The target was UPF0235 protein GEU88_19510, from Actinomycetota.

Target sequence: MAEPDATIEVLVRPRAARDEVAGEHAGAIVIRVTAPPADGRANAAVRKLIAKRAGVAAGRVEIVRGQAARQKLVRVRGIEPGRLRSALLGYGTRQRPIRR

Starting nanobody sequence: QVQLQESGGGLVQAGGSLRLSCAASGRTSSISATGWYRQAPGKEREFVATIFSSGLTEYADSVKGRFTISRDNAKNTVYLQMNSLKPEDTAVYYCAAIVNRGAYSYTNESYYDYWGQGTQVTVSS

In silico complex, binder last:
């Protein structure tokens, strides 16, 4: 009945060279961001990166807890949990490195 | 394998408080999240609160500010402190656990792999 949704834990690693998904650590998805972790820009970067990888609009990505912390709880509407995890960790159509 | 046992339910006057306990045994290190659901007579079971392995918490809107979920890792026990209880909080409360999942939906019952037997909470006038 309800649209699918997915929850993941995210560990933010700030002051990185670029915004990127950097794998998994202890069950959390590691995301590197250029901004400090307590900055609204860090949260925007996290939401944007997840939305892009999941193939959903950014408004469907919500940081439910940890807005001012490195450890964040993120909910994504419109995607099944397994599909979200695969999209973020490199299984699926858009996970191959393409830039040089 | 995880076993869950609720306790602490009972009858309480409106405005009162109760603390529910959920004792976990077995392979408790594999738990990704422990939550509470409730089911009132004639209604679908609904999400109440969840505590994640990280210690982060989330609540249903209807209980925010009144209920607090917490965990004592030494006792493998999750608690639900219920304050300012209302008659509409009357329900059977179930403890449930999500095991070995890196992604899930904590508001979707099907992602909870293990369930307790339930404990009755009745809030009178």
């Amino acid at each position: 009945m309800a649209e699918p949704d997915a929850t993941i834990e995210v560990l933010v690693r700030p002051r990185a060279a670029r915004d990127e998904v950097a794998g998994e650590h202890a069950g959390a998805i590691v995301i590197r961001v250029t901004a400090p972790p307590a900055d609204g820009r860090a949260n925007a970067a996290v939401r944007k990166l997840i939305a892009k990888r999941a193939g959903v609009a950014a408004g469907r990505v919500e940081i439910v807890r940890g807005q001012a912390a490195r450890q964040k709880l993120v909910r994504v509407r419109g995607i099944e949990p397994g599909r979200l995890r695969s999209a973020l960790l490199g299984y699926g159509t858009r996970q191959r490195p393409i830039r040089r | 394998q995880v076993q869950l046992q609720e306790s602490g339910g009972g009858l309480v006057q409106a405005g009162g408080s109760l603390r529910l306990s959920c004792a976990a045994s077995g392979r408790t290190s594999s738990i990704s999240a422990t939550g509470w659901y409730r089911q009132a007579p004639g209604k679908e079971r609904e999400f109440v609160a969840t505590i994640f392995s990280s210690g982060l918490t989330e609540y249903a809107d209807s209980v925010k500010g009144r209920f607090t979920i917490s965990r004592d890792n030494a006792k493998n026990t999750v608690y639900l402190q219920m304050n300012s209880l209302k008659p509409e909080d009357t329900a059977v409360y179930y403890c449930a656990a999500i095991v070995n999942r890196g992604a899930y939906s904590y508001t979707n019952e099907s992602y909870y792999d293990y369930w307790g037997q339930g404990t009755q909470v009745t809030v009178s006038s």

All structures were modelled, so every effect on binding is a prediction rather than a measurement.

## Round 1: position 106

The binder substitution p.Tyr106Arg, in CDR3, left predicted affinity about the same, and the starting design remained the running best. Tyrosine had packed on target Thr7, whereas arginine made a backbone hydrogen bond to target Asp5 but approached the like charge of Arg75. New contacts from binder Phe52 and Ser105 may have offset that cost.

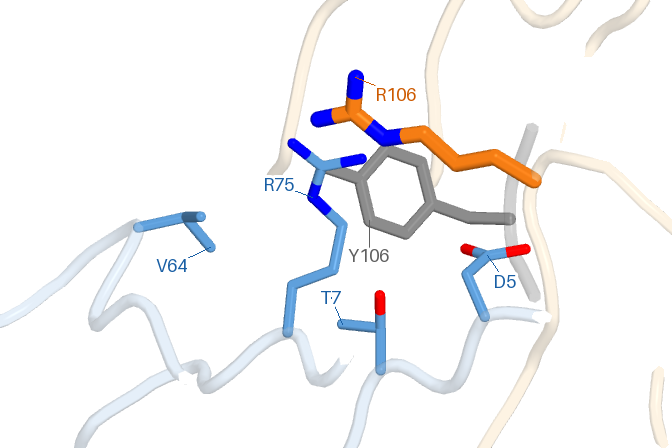
The p.Tyr106Arg site, with the old side chain gray, the new one orange, and target Asp5, Thr7, Val64 and Arg75 blue. Only one of the repeated predictions is pictured each time, with dashes for its possible hydrogen bonds; the text follows the consensus of the predictions, so the two can differ.

## Round 2: positions 103 and 106

The pair p.Ala103Gln/p.Tyr106His ranked worse and was dropped. Alanine had rested against target Pro81 and tyrosine against Thr7. Neither replacement could be placed reliably, so the cause remained unclear.

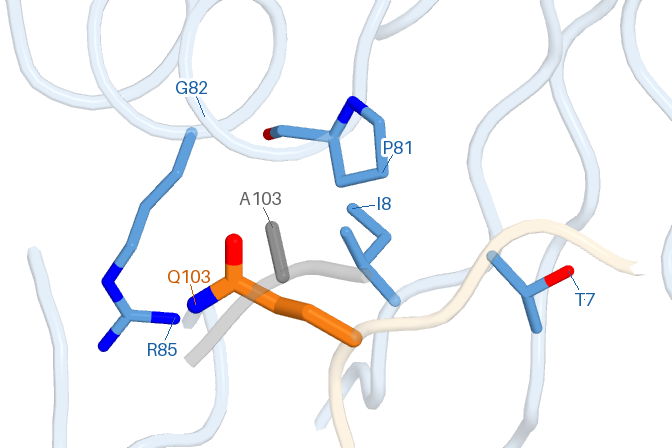
The p.Ala103Gln site with target Thr7, Pro81 and Arg85.

## Round 3: positions 53 and 54

With p.Ser53Arg/p.Ser54Phe in CDR2, predicted affinity was higher, and this design became the running best. Binder Ser53 had only grazed target Glu9, while Ser54 lay against target Gln71. Both new residues hydrogen-bonded to Glu9 through their backbones. Arginine also bonded to the backbone of target Ala26, and the phenyl ring covered Glu9, Ala28 and Gln71. Either substitution, or both, could have supplied the gain.

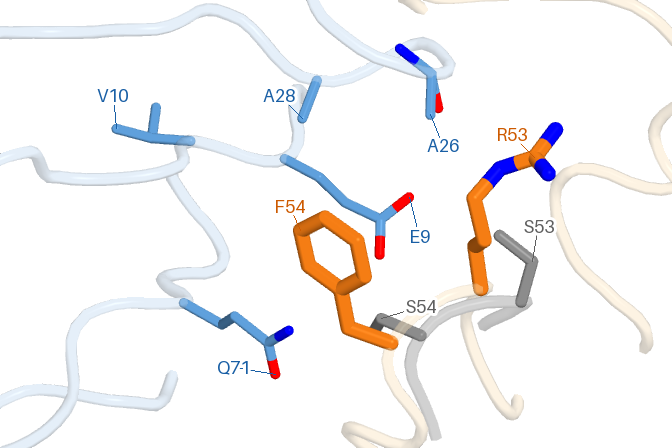
The p.Ser53Arg/p.Ser54Phe sites with target Glu9, Ala26, Ala28 and Gln71.

## Round 4: position 102

The CDR3 substitution p.Gly102Leu ranked far better and was carried forward. Glycine had merely skimmed the surface. Leucine reached target Glu24, Gly27, Ala28 and Ile29, along with helix residues Arg85 and Leu89. Its branched, nonpolar side chain probably filled a space between strand and helix that glycine had left empty.

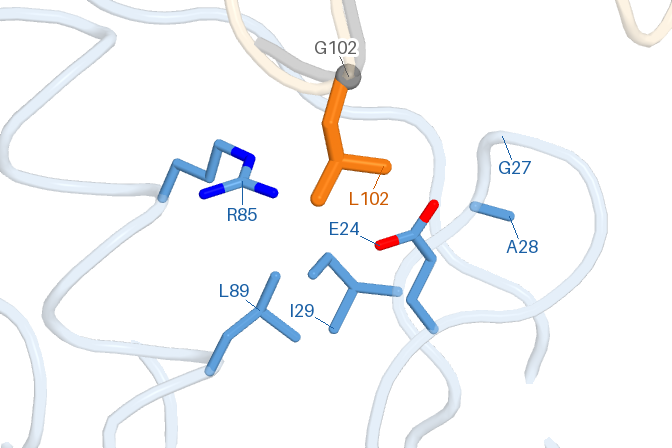
The p.Gly102Leu site with target Glu24, Gly27, Ala28, Ile29, Arg85 and Leu89.

## Round 5: position 54

Predicted affinity hardly moved with p.Phe54Met, so phenylalanine stayed. Methionine preserved the backbone bond to target Glu9 and the packing on Glu9, Ala28 and Gln71, suggesting that nonpolar bulk mattered more here than aromaticity.

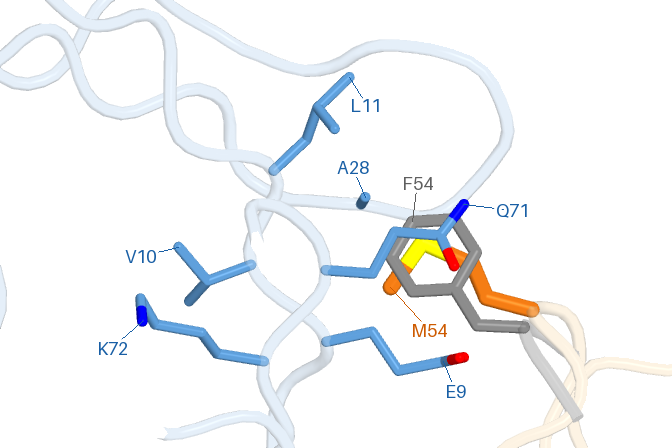
The p.Phe54Met site with target Glu9, Ala28 and Gln71.

## Round 6: position 111

The variant p.Tyr111Ile, in CDR3, ranked far worse than the running best. Tyrosine had leaned on Pro81 in the target helix, whereas isoleucine found no lasting contact. Rings often pack well against proline, though this loss alone need not explain the drop.

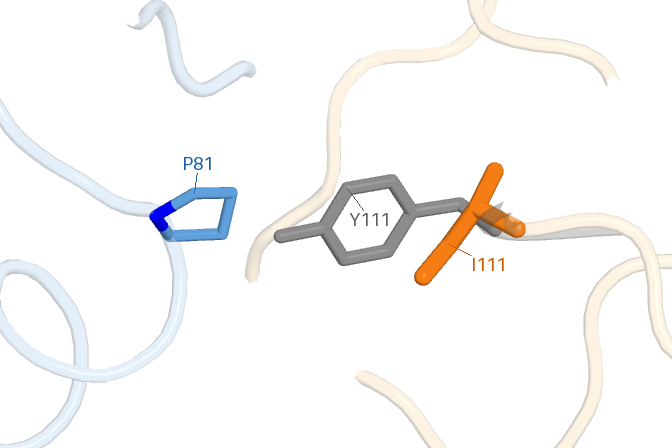
The p.Tyr111Ile site with target Pro81.

## Round 7: position 111

Predicted affinity was far lower with p.Tyr111Arg, and tyrosine was retained. Arginine still touched target Pro81 and added a salt bridge to Glu80. However, binder Leu102 lost its packing on target Ile29, as did binder Ser105 on target Asp5. Those losses may have outweighed the new charge pair.

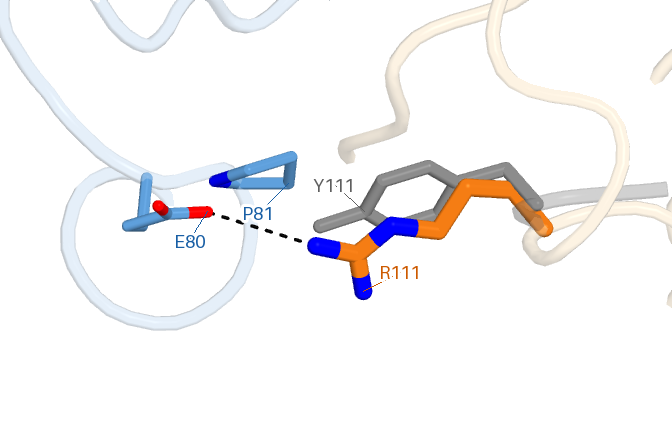
The p.Tyr111Arg site with target Glu80 and Pro81.

## Round 8: positions 54 and 106

The combination p.Phe54Pro/p.Tyr106Arg ranked far worse and was discarded. Proline, which has no amide hydrogen, lost the backbone bond to target Glu9 and no longer reached Ala28 or Gln71. Binder Arg53 also lost its bond to that glutamate. Meanwhile, binder Arg106 gave up the packing on target Thr7 and sat near the positive Arg75. The two effects could not be separated.

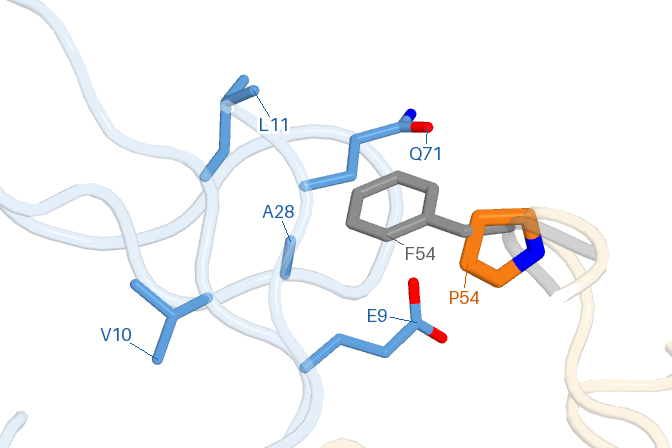
The p.Phe54Pro site with target Glu9, Ala28 and Gln71.

## Round 9: position 102

With p.Leu102Tyr, predicted affinity was much lower, so leucine stayed. Tyrosine still met target Glu24, Gly27 and Arg85, but not the nonpolar Ala28, Ile29 and Leu89. The long, flat ring with its polar tip apparently fitted this space poorly.

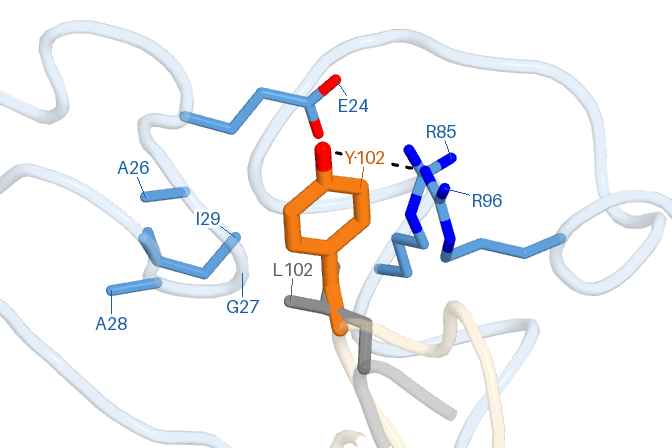
The p.Leu102Tyr site with target Glu24, Gly27, Ala28, Ile29 and Arg85.

## Round 10: position 52

In CDR2, p.Phe52Thr ranked far worse and was set aside. Phenylalanine had lain across target Glu9 and Leu73. Threonine may have been too small to replace it, but its modelled position was too uncertain to confirm this.

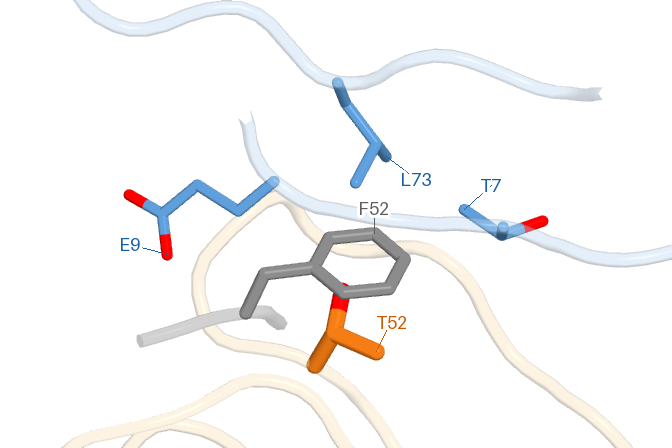
The p.Phe52Thr site with target Thr7, Glu9 and Leu73.

## Round 11: position 111

The substitution p.Tyr111Trp ranked about level with the running best and was not adopted. Tryptophan rested on target Pro81 as tyrosine had, and its larger ring found no further partner.

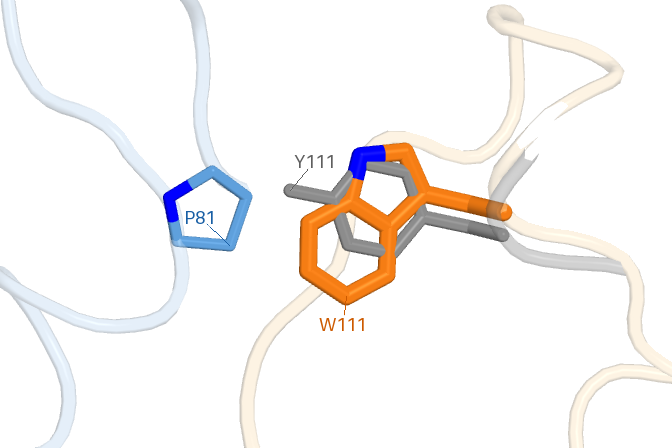
The p.Tyr111Trp site with target Pro81.

## Round 12: position 56

Predicted affinity was higher with p.Leu56Phe, which joined the running best. This CDR2 residue kept leucine's contacts with target Arg65, Lys72 and Leu73 and extended to Gly66 and Gln71. Nearby, binder Thr57 lost its backbone bond to target Arg65, and binder Glu58 shifted its packing from target Val64 and Arg65 to Leu73. The ring's broader coverage probably more than repaid those adjustments.

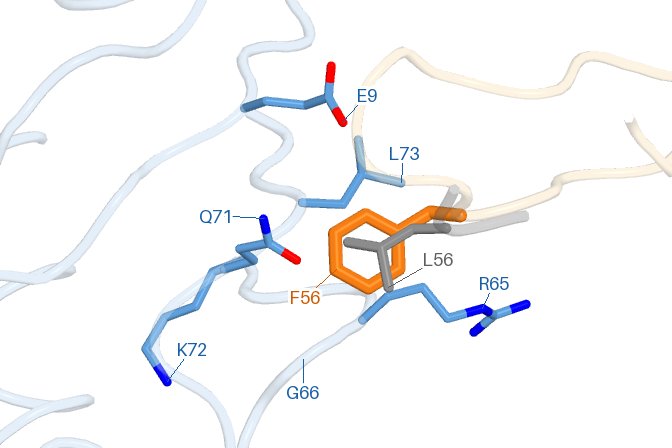
The p.Leu56Phe site with target Arg65, Gly66, Gln71, Lys72 and Leu73.

## Round 13: position 57

The ranking was essentially unchanged by p.Thr57Leu, and threonine stayed. Both residues only brushed target Arg65, so the added nonpolar surface seemingly had little to pack against.

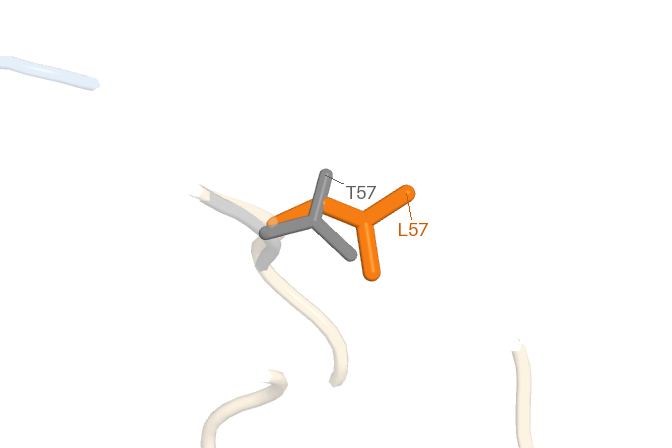
The p.Thr57Leu site, with no target residue near enough to draw.

## Round 14: position 106

Made on the current running best, p.Tyr106Arg ranked far worse and was rejected. Arginine again exchanged packing on target Thr7 for proximity to Arg75, now without the bond to Asp5 seen in round 1. Binder Glu58 also switched its salt bridge from target Arg65 to Arg75. The cost of this substitution appeared to depend on the surrounding interface.

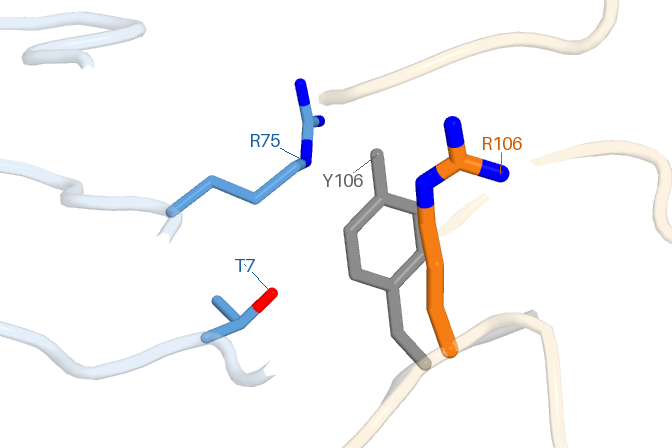
The p.Tyr106Arg site with target Thr7 and Arg75.

## Round 15: positions 54 and 104

For p.Phe54Pro/p.Tyr104Trp, predicted affinity was far lower, and neither substitution was kept. Tryptophan preserved tyrosine's packing and backbone-to-backbone hydrogen bond with target Thr7. As in round 8, proline covered less surface, and binder positions 53 and 54 lost their backbone bonds to target Glu9. Proline was thus the likelier cause, although it was not tested alone.

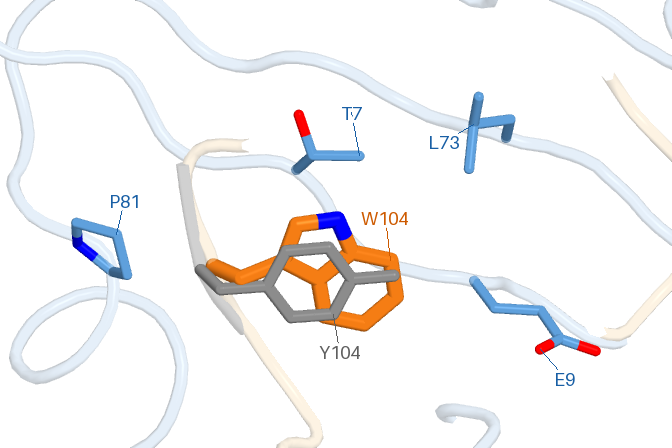
The p.Tyr104Trp site with target Thr7, Glu9, Leu73 and Pro81.

## Round 16: position 57

Introducing p.Thr57Glu made little difference to predicted affinity, and the running best stood. Like threonine, glutamate scarcely reached target Arg65, forming no salt bridge despite the complementary charge.

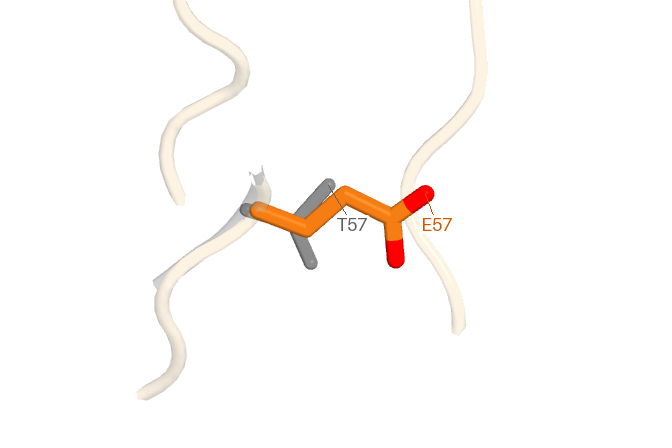
The p.Thr57Glu site, with no target residue close enough to show.

## Round 17: position 111

The variant p.Tyr111Asp ranked about the same and was not carried forward. Aspartate largely lost tyrosine's contact with target Pro81, while binder Ser105 gained packing on target Asp5 and binder Tyr104 lost packing on target Thr7. A ring therefore seemed dispensable at 111 in this design, and the contacts did not explain why isoleucine had fared so much worse.

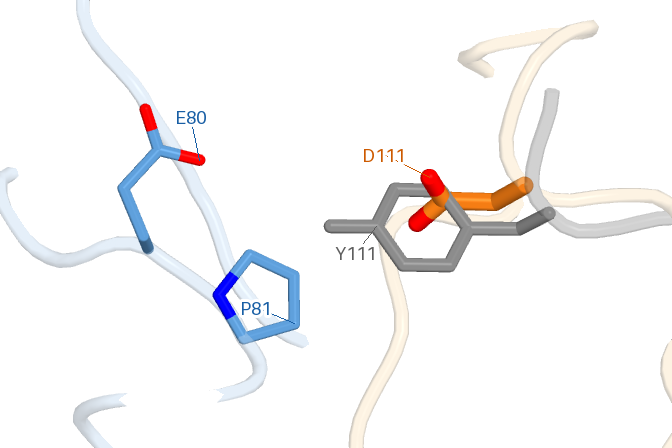
The p.Tyr111Asp site with target Glu80 and Pro81.

## Round 18: position 52

Predicted affinity was far lower with p.Phe52Arg, so phenylalanine remained. Its ring had packed on target Leu73, whereas arginine could not be positioned with confidence. A charged side chain plausibly suited this nonpolar contact poorly.

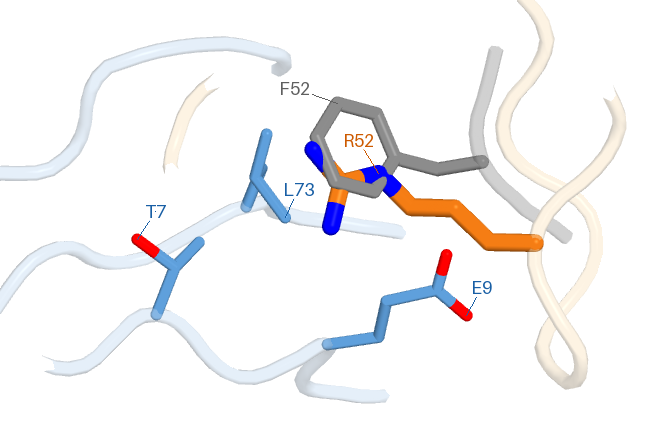
The p.Phe52Arg site with target Thr7, Glu9 and Leu73.

## The overall best design

The best design carried p.Ser53Arg/p.Ser54Phe/p.Leu56Phe/p.Gly102Leu and ranked far better than the start.

Final sequence: QVQLQESGGGLVQAGGSLRLSCAASGRTSSISATGWYRQAPGKEREFVATIFRFGFTEYADSVKGRFTISRDNAKNTVYLQMNSLKPEDTAVYYCAAIVNRLAYSYTNESYYDYWGQGTQVTVSS

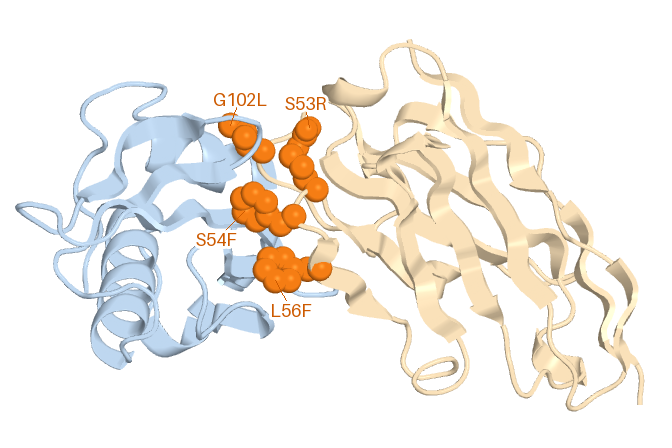
The final complex, with the target pale blue, the binder pale orange and the side chains that differ from the start as orange spheres.

The predictions favored well-fitted nonpolar side chains supported by backbone hydrogen bonds. In CDR2, that meant phenylalanine at 52 against target Leu73, phenylalanine or methionine at 54 over target Glu9, Ala28 and Gln71, and phenylalanine at 56 across target Arg65, Gly66 and Gln71 to Leu73. The backbones of binder Arg53 and Phe54 engaged target Glu9, and binder Glu58 paired with target Arg65.

In CDR3, the predictions strongly favored leucine at 102, between the target's strand and helix, over glycine or tyrosine. Binder Tyr104 and Tyr106 covered target Thr7, binder Ser105 bonded to target Asp5, and binder Ala103 and Tyr111 met target Pro81. Position 111 also tolerated tryptophan or aspartate, while substitutions at 57 offered no gain.

The models argued against threonine or arginine at binder position 52, isoleucine or arginine at 111, arginine at 106 once the other substitutions were in place, and probably proline at 54.